# A minibinder against a Nitrospira moscoviensis receiver domain

The target was a response regulator receiver domain protein from Nitrospira moscoviensis.

Target sequence: MGKEGVVMASKQWRPRRRVLVVDDDPDIRLFLCDMLAHWRYEPLQAASGWEALEVLQCSRVDVVLLDLVMPTMDGLDTLHEIKRHYRDLPVIMMSALMTPQLGRELLAEGAQDWMEKPVRREALSVALLSVPTLSGRADHSTTGSGDA

Starting binder: MDEEVLRELTPENRRYALRLAIEFGRRTDSPEYREVVEYIERNPEFKELLYYLFYAFRRRFRREGPYSDRYIVKEAVKPLLLFYRRLRRARRR

A model of the two together, with the target as the first chain:
């Protein structure tokens, strides 16, 4: 518990990329957080667009997974507010209904990408690996963590 | 539209989907979810969209995990809430 314990943790500890999950369903948030932890991301949660903005004010976040439709502040309004204040923060939209037109709209509004619900483990992994800030934030020299 | 989903839209299945949506609207703490569910009950086009979306989503979601019908109906109502918001904005212009 002393200083030696903290040093040991930091020796093994590298800053995990922080992923904010925004969805008004608590079971979905827990499910996505479990997936994220499996790949060594640090999950954060918000139940609404309003709560997401509060989290962003208080915590560093590397990427947001944002449900498109929620009560009070919908995901598109939330996306706009995030991009107003955090222009370089990638936002990946989630929706059970996704059309090519809607996808183009989300990208035009500044979303990094989108995923159709239910979110598959492999699709989430691919989407996160494709985010430039996540791939460029490794603690090593090249565009990742590898020596290749 | 997916023809397999359209074949599922028997009168019984429509009643079931609508009942789930009404139950969701009564149980939610969100006035907006309640409002759009009430609109669905009164609007035949939104009802038909609800029926289609619920069974389309149920087919897809259940292939990926044990998602409950109560969760799936919420996901079907969400696109209708989005459409409903856009209708209200257009009316004000």
């Amino acid at each position: 518990m002393g200083k030696e314990g903290v040093v040991m943790a930091s020796k093994q500890w590298r800053p995990r990329r922080r992923v904010l999950v925004v969805d008004d369903d608590p079971d979905i948030r827990l499910f996505l957080c479990d997936m994220l932890a499996h790949w060594r991301y640090e999950p954060l949660q918000a139940a609404s667009g309003w709560e997401a903005l509060e989290v962003l004010q208080c915590s560093r976040v590397d990427v947001v997974l944002l449900d498109l439709v929620m009560p009070t502040m919908d995901g598109l309004d939330t996306l706009h507010e995030i991009k107003r204040h955090y222009r370089d923060l990638p936002v990946i939209m989630m929706s059970a209904l996704m059309t090519p037109q809607l996808g183009r709209e989300l990208l035009a509004e500044g979303a990094q990408d989108w995923m159709e619900k239910p979110v598959r483990r492999e699709a989430l992994s691919v989407a996160l690996l494709s985010v430039p800030t996540l791939s460029g934030r490794a603690d090593h020299s090249t565009t990742g963590s590898g020596d290749a | 539209m997916d023809e397999e989903v359209l074949r599922e839209l028997t009168p019984e299945n429509r009643r079931y989907a609508l009942r789930l949506a009404i139950e969701f609207g009564r149980r939610t703490d969100s006035p907006e979810y309640r409002e759009v569910v009430e609109y669905i009950e009164r609007n035949p086009e939104f009802k038909e969209l609800l029926y289609y979306l619920f069974y389309a989503f149920r087919r897809r979601f259940r292939r990926e995990g044990p998602y409950s019908d109560r969760y799936i109906v919420k996901e079907a109502v969400k696109p209708l809430l989005l459409f409903y918001r856009r209708l209200r904005r257009a009316r004000r212009r």

All structures and binding outcomes here were computed, not measured.

## Helix 5 and the target's loops

Trial 1 changed binder Leu82 to Tyr, and the predicted verdict for binding was an improvement. Both side chains packed from helix 5 against the target's Val69, so the contacts did not explain the gain, though the broader ring may have covered that surface better. This design became the incumbent, the best so far.

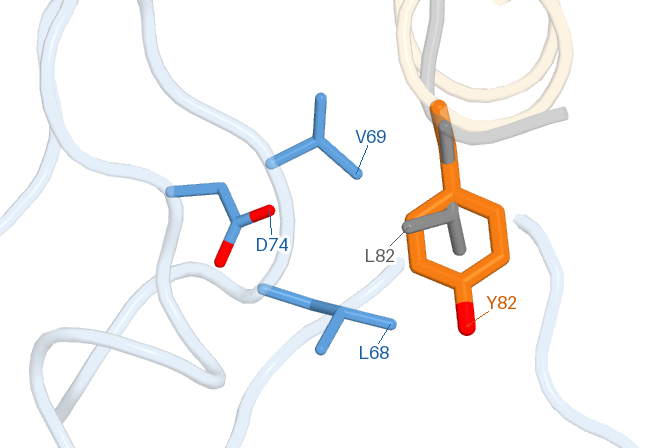
Leu82 to Tyr near the target's Leu68, Val69 and Asp74, with the old side chain gray, the new one orange and target residues blue. Each close-up shows one of several predicted models, with close polar atoms joined by dashes; the text counts only contacts that most of the models share.

Carrying Lys74 to Glu in trial 2, the binder formed a weaker predicted interaction than the incumbent. The lysine, also on helix 5, had made salt bridges with the target's Asp24 and Asp25. Glutamate lost them and sat close to Asp25, presumably turning attraction into repulsion. Lys74 stayed.

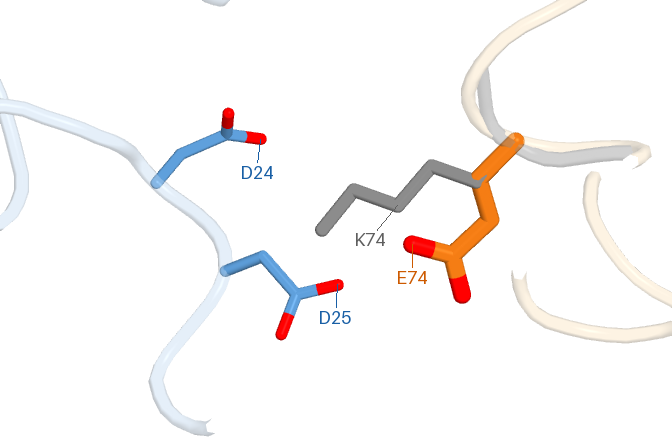
Lys74 to Glu beside the target's Asp24 and Asp25.

Trial 3 combined Glu32 to Ala with Arg85 to Gly, and predicted binding fell sharply. On helix 3, Glu32 had hydrogen-bonded to the backbone of the target's Thr72, whereas alanine only packed on neighbouring Pro71. On helix 5, Arg85 had bonded to the target's Met70 backbone and paired with its Asp74, while glycine made no lasting contact. Either loss could have contributed, and the pair was dropped.

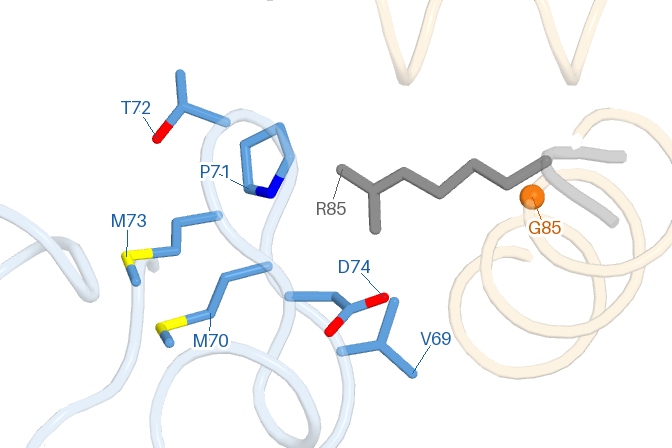
Arg85 to Gly beside the target's Val69 to Asp74 stretch.

Under Arg85 to Glu alone, in trial 4, the modelled interface became much weaker. Glutamate could neither donate a hydrogen bond to the target's Met70 backbone nor pair with its Asp74, and it found no other stable partner. This pointed to Arg85 as an anchor, although the charge reversal may have added a penalty of its own. The arginine was retained.

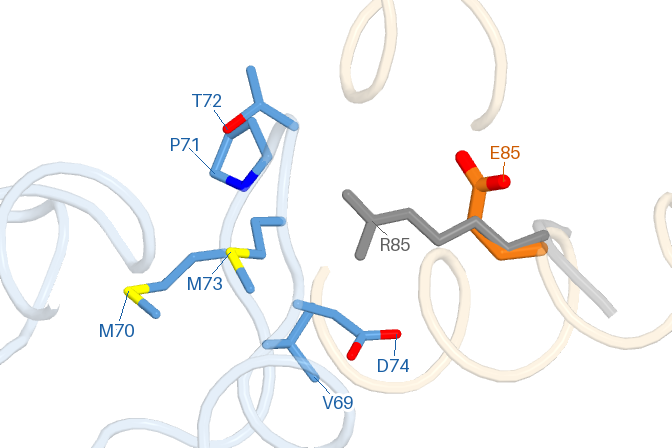
Arg85 to Glu with the target's Met70, Asp74 and nearby residues.

## The aromatic side chains

After Phe61 to His and Tyr71 to Gln in trial 5, the binder was predicted to hold the target far more loosely than the incumbent did. Phe61, on helix 4, had lain against the target's Ala96, Lys117 and Pro118, and histidine kept only Pro118. Tyr71, on helix 5, had packed on the target's Asp25 and Ile28, whereas glutamine hydrogen-bonded to its Asp27. Neighbouring contacts shifted too. The new bond probably could not repay the lost aromatic packing, and neither mutation was kept.

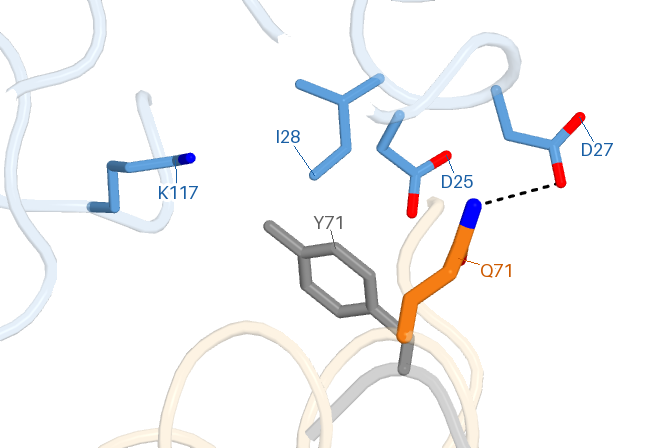
Tyr71 to Gln among the target's Asp25, Asp27, Ile28 and Lys117.

Trial 6 introduced Phe57 to Pro with Phe61 to His, and the computed verdict was severe impairment. Phe57 had packed on the target's Ala96 and Leu97, next to the patch under Phe61. The variant could not be placed reliably on the target, so its contacts were unreadable. Proline may have distorted helix 4, compounding the loss of the phenyl rings. It was discarded.

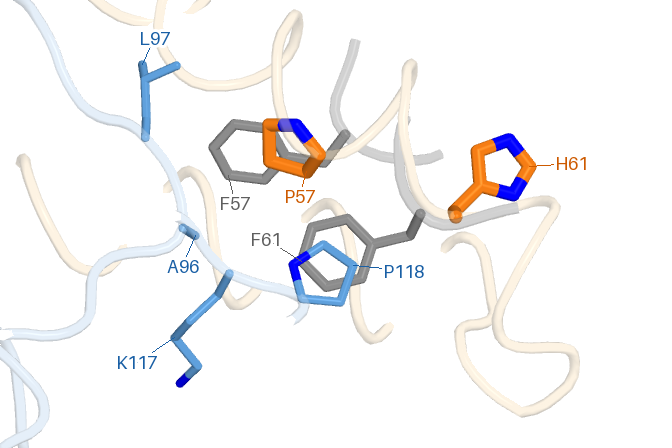
Phe57 to Pro and Phe61 to His with the target's Ala96, Leu97, Lys117 and Pro118.

With Tyr67 to Phe in trial 7, the predicted interaction roughly matched the incumbent's. This binder loop residue still packed on the target's Pro118 and now also reached its Phe31. The hydroxyl seemed dispensable, but the added contact brought no clear benefit, so Tyr67 remained.

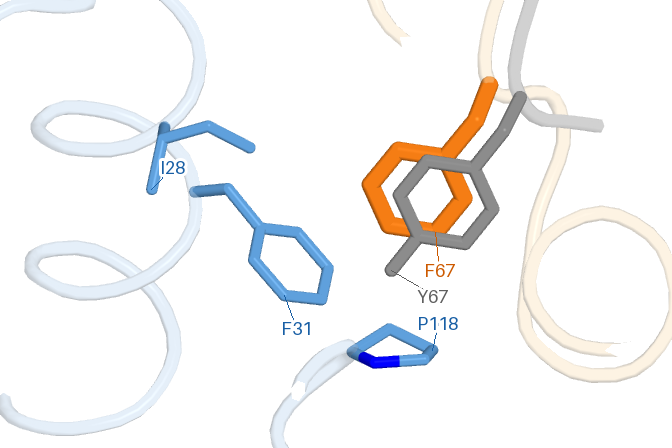
Tyr67 to Phe near the target's Ile28, Phe31 and Pro118.

## Around the target's Val69 and Pro71

Trial 8 paired Glu32 to Asp with Pro79 to Ala, and predicted binding went up. The shorter aspartate kept the hydrogen bond to the target's Thr72 backbone and added packing on its Pro71. Alanine packed on the target's Leu97, as proline had. Nearby, binder Lys78 gained a hydrogen bond to the target's Val69 backbone, and binder Tyr82 reached Leu97 while Phe57 left it. Removing a proline may have let helix 5 settle better, but neither mutation was tested alone. Both entered the new incumbent.

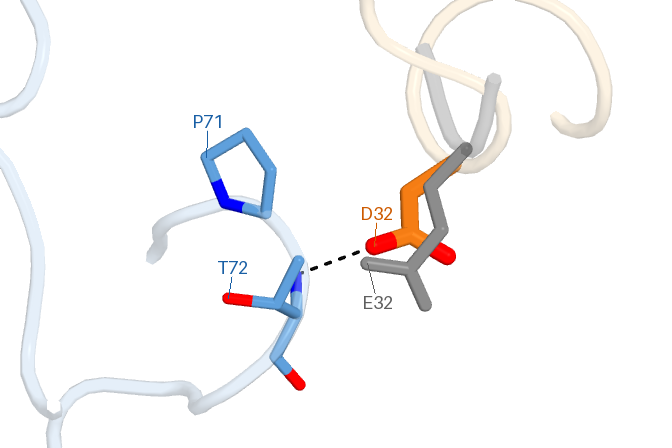
Glu32 to Asp beside the target's Pro71 and Thr72.

Under Lys78 to Arg in trial 9, the predicted interface became weaker. Both side chains reached from helix 5 to form salt bridges with the target's Asp23, Asp24 and Asp67 and a hydrogen bond to its Val69 backbone. Arginine, however, lost the packing on Val69, and binder Tyr71 slipped off the target's Asp25. The bulkier guanidinium group probably fitted this aspartate cluster less well, so lysine stayed.

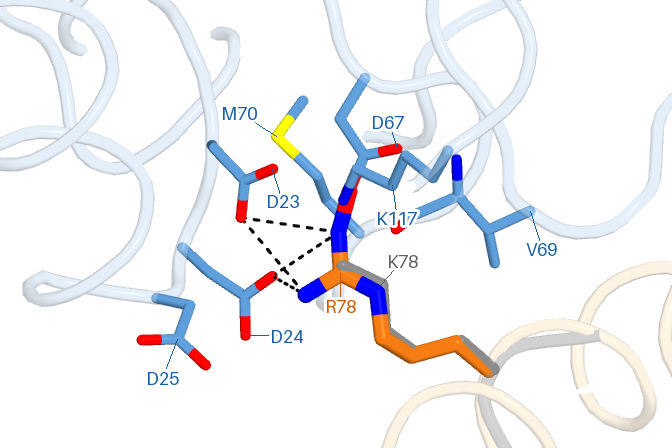
Lys78 to Arg among the target's Asp23, Asp24, Asp67, Val69 and Lys117.

## Charged and polar positions across the interface

After Glu64 to Val in trial 10, the binder was expected to hold on about as tightly as the incumbent. Valine, on helix 4, preserved the packing on the target's Pro118 and Arg120 but gave up the salt bridge to Arg120. That bridge apparently contributed little, or nonpolar contact made up for it. The mutation was not adopted.

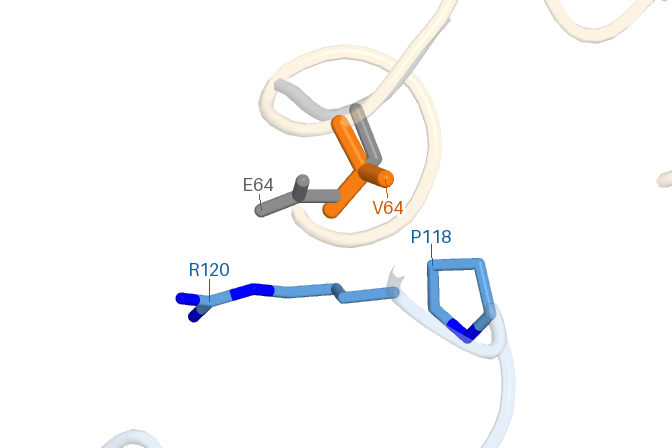
Glu64 to Val beside the target's Pro118 and Arg120.

For Tyr33 to Ile with Arg85 to Val, in trial 11, the predicted verdict was a large impairment. Tyr33, on helix 3, had hydrogen-bonded to the target's Asp24 and packed on both Asp24 and Pro71. Isoleucine made no persistent contact, and valine replaced none of the arginine's bonds to the target's Met70 and Asp74. Binder Ser30 and Asp32 also lost their hold, while Phe24 and Arg27 met the target's Pro71, suggesting a shifted pose. Losing Arg85 may have sufficed, leaving the share of Tyr33 uncertain. The incumbent stood.

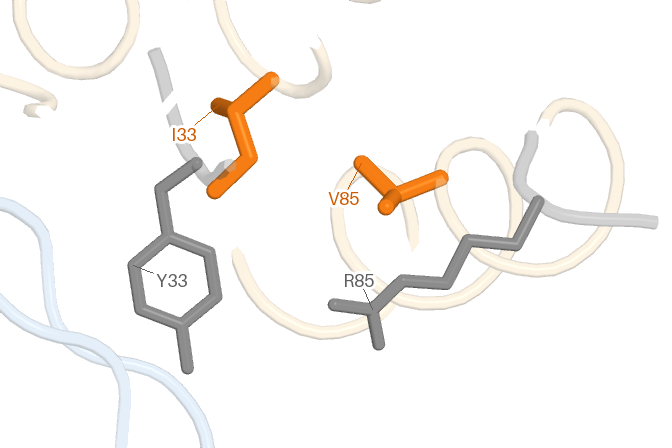
Tyr33 to Ile and Arg85 to Val, with the old binder laid onto the new pose and no target residue close enough to draw.

Carrying Arg86 to Lys in trial 12, the binder made a modelled interaction comparable to the incumbent's. Arginine had reached from helix 5 to the target's Glu105, whereas the shorter lysine settled on no partner. Unlike its neighbour Arg85, this residue seemed to contribute little through its salt bridge. With nothing gained, Arg86 remained.

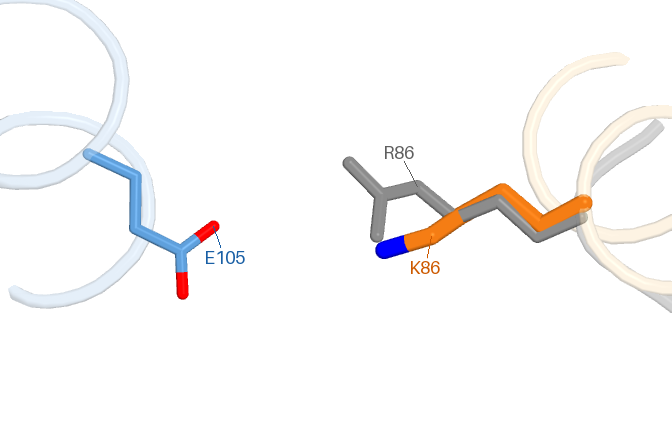
Arg86 to Lys near the target's Glu105.

Trial 13 combined Glu64 to Val with Val73 to Ala, and predicted binding stayed about where it was. Val64 again packed on the target's Pro118 and Arg120 without a salt bridge. Position 73, on helix 5, made no consistent target contact with either side chain, which probably explained its tolerance. Neither mutation was carried forward.

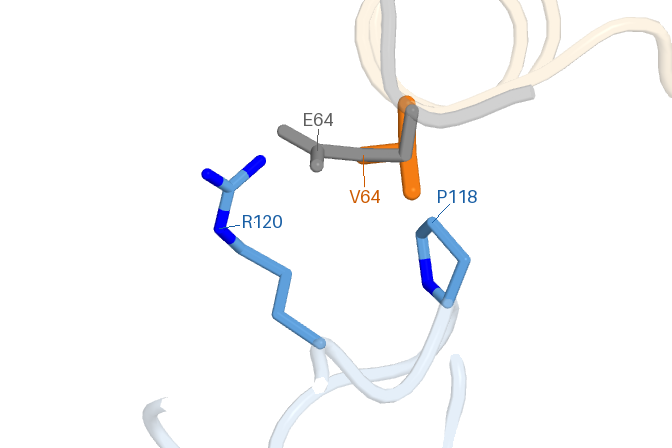
Glu64 to Val with the target's Pro118 and Arg120.

## Around the target's Ala96 and Lys117

Under Ser30 to Phe and Glu75 to Trp in trial 14, the computed interface became far weaker. In a binder loop, Phe30 kept serine's contact with the target's Pro71 and added Thr72. On helix 5, Trp75 kept glutamate's packing on the target's Ala96 and Lys117 and added Ile28, but forfeited the salt bridge to Lys117. Binder Tyr33 also stopped packing on the target's Asp24. The lost charge pair or crowding by either ring could have been responsible, and both mutations were rejected.

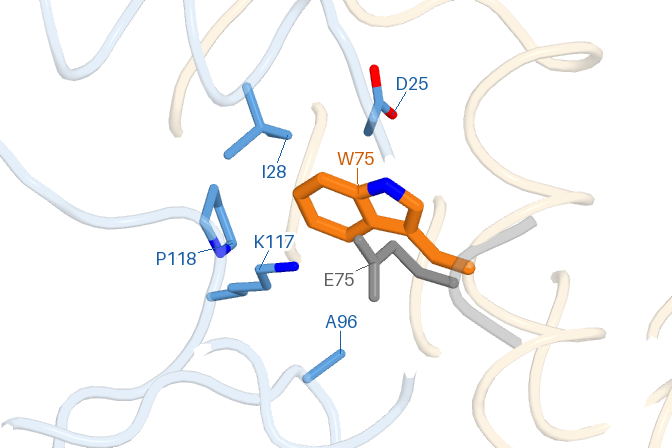
Glu75 to Trp among the target's Ile28, Ala96, Lys117 and Pro118.

After Phe61 to Gln and Phe83 to Ile in trial 15, the predicted grip was looser than the incumbent's. Gln61 only grazed the target's Pro118 and left its Ala96 and Lys117, and binder Glu64 lost its contacts with Pro118 and Arg120. Ile83, on helix 5, still packed on the target's Leu97, as phenylalanine had. Position 61 was therefore the likelier cause, though it was never mutated alone. The pair was set aside.

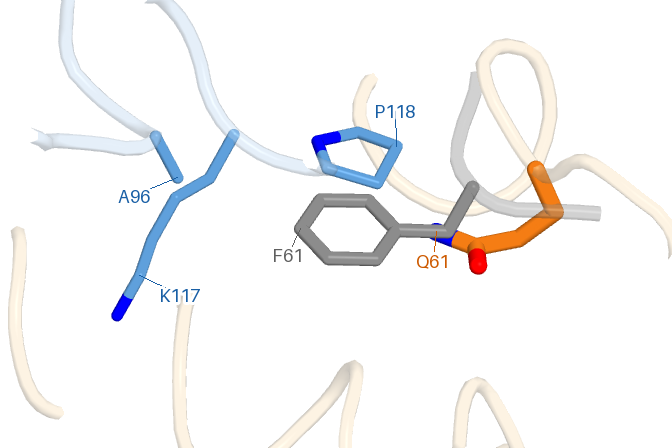
Phe61 to Gln beside the target's Ala96, Lys117 and Pro118.

## The resulting complex

The best design came from trial 8 and carried Glu32 to Asp, Pro79 to Ala and Leu82 to Tyr. Its interface was confidently modelled, and it was predicted to bind far better than the starting design.

Final binder: MDEEVLRELTPENRRYALRLAIEFGRRTDSPDYREVVEYIERNPEFKELLYYLFYAFRRRFRREGPYSDRYIVKEAVKALLYFYRRLRRARRR

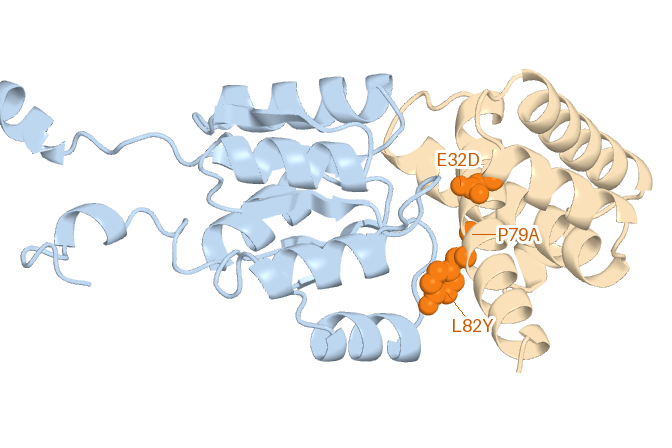
The whole final complex, with the target pale blue, the binder pale orange and the side chains that differ from the start as orange spheres.

## What this target wants

The predictions favored positive charges on helix 5 facing the target's aspartates: binder Lys74 at Asp24 and Asp25, binder Lys78 at Asp23, Asp24 and Asp67, and binder Arg85 at Asp74 and the Met70 backbone. Glutamate at 74 or 85 should be avoided, and even arginine fell short at 78.

They also favored aromatic packing. Tyrosine outdid leucine at binder position 82, where it finally lay on the target's Leu68, Val69 and Leu97. Binder Phe61, over the target's Ala96, Lys117 and Pro118, looked worth keeping, since every variant with a polar residue there fared worse. Support for binder Tyr33, Phe57, Tyr71 and Glu75 came only from paired mutations, as did that for Asp32 with Ala79.

Binder positions 64, 67, 73 and 86 tolerated the replacements tried. Extra contacts did not guarantee a gain, and the predictions discouraged both large rings together at 30 and 75 and the variant with proline in helix 4.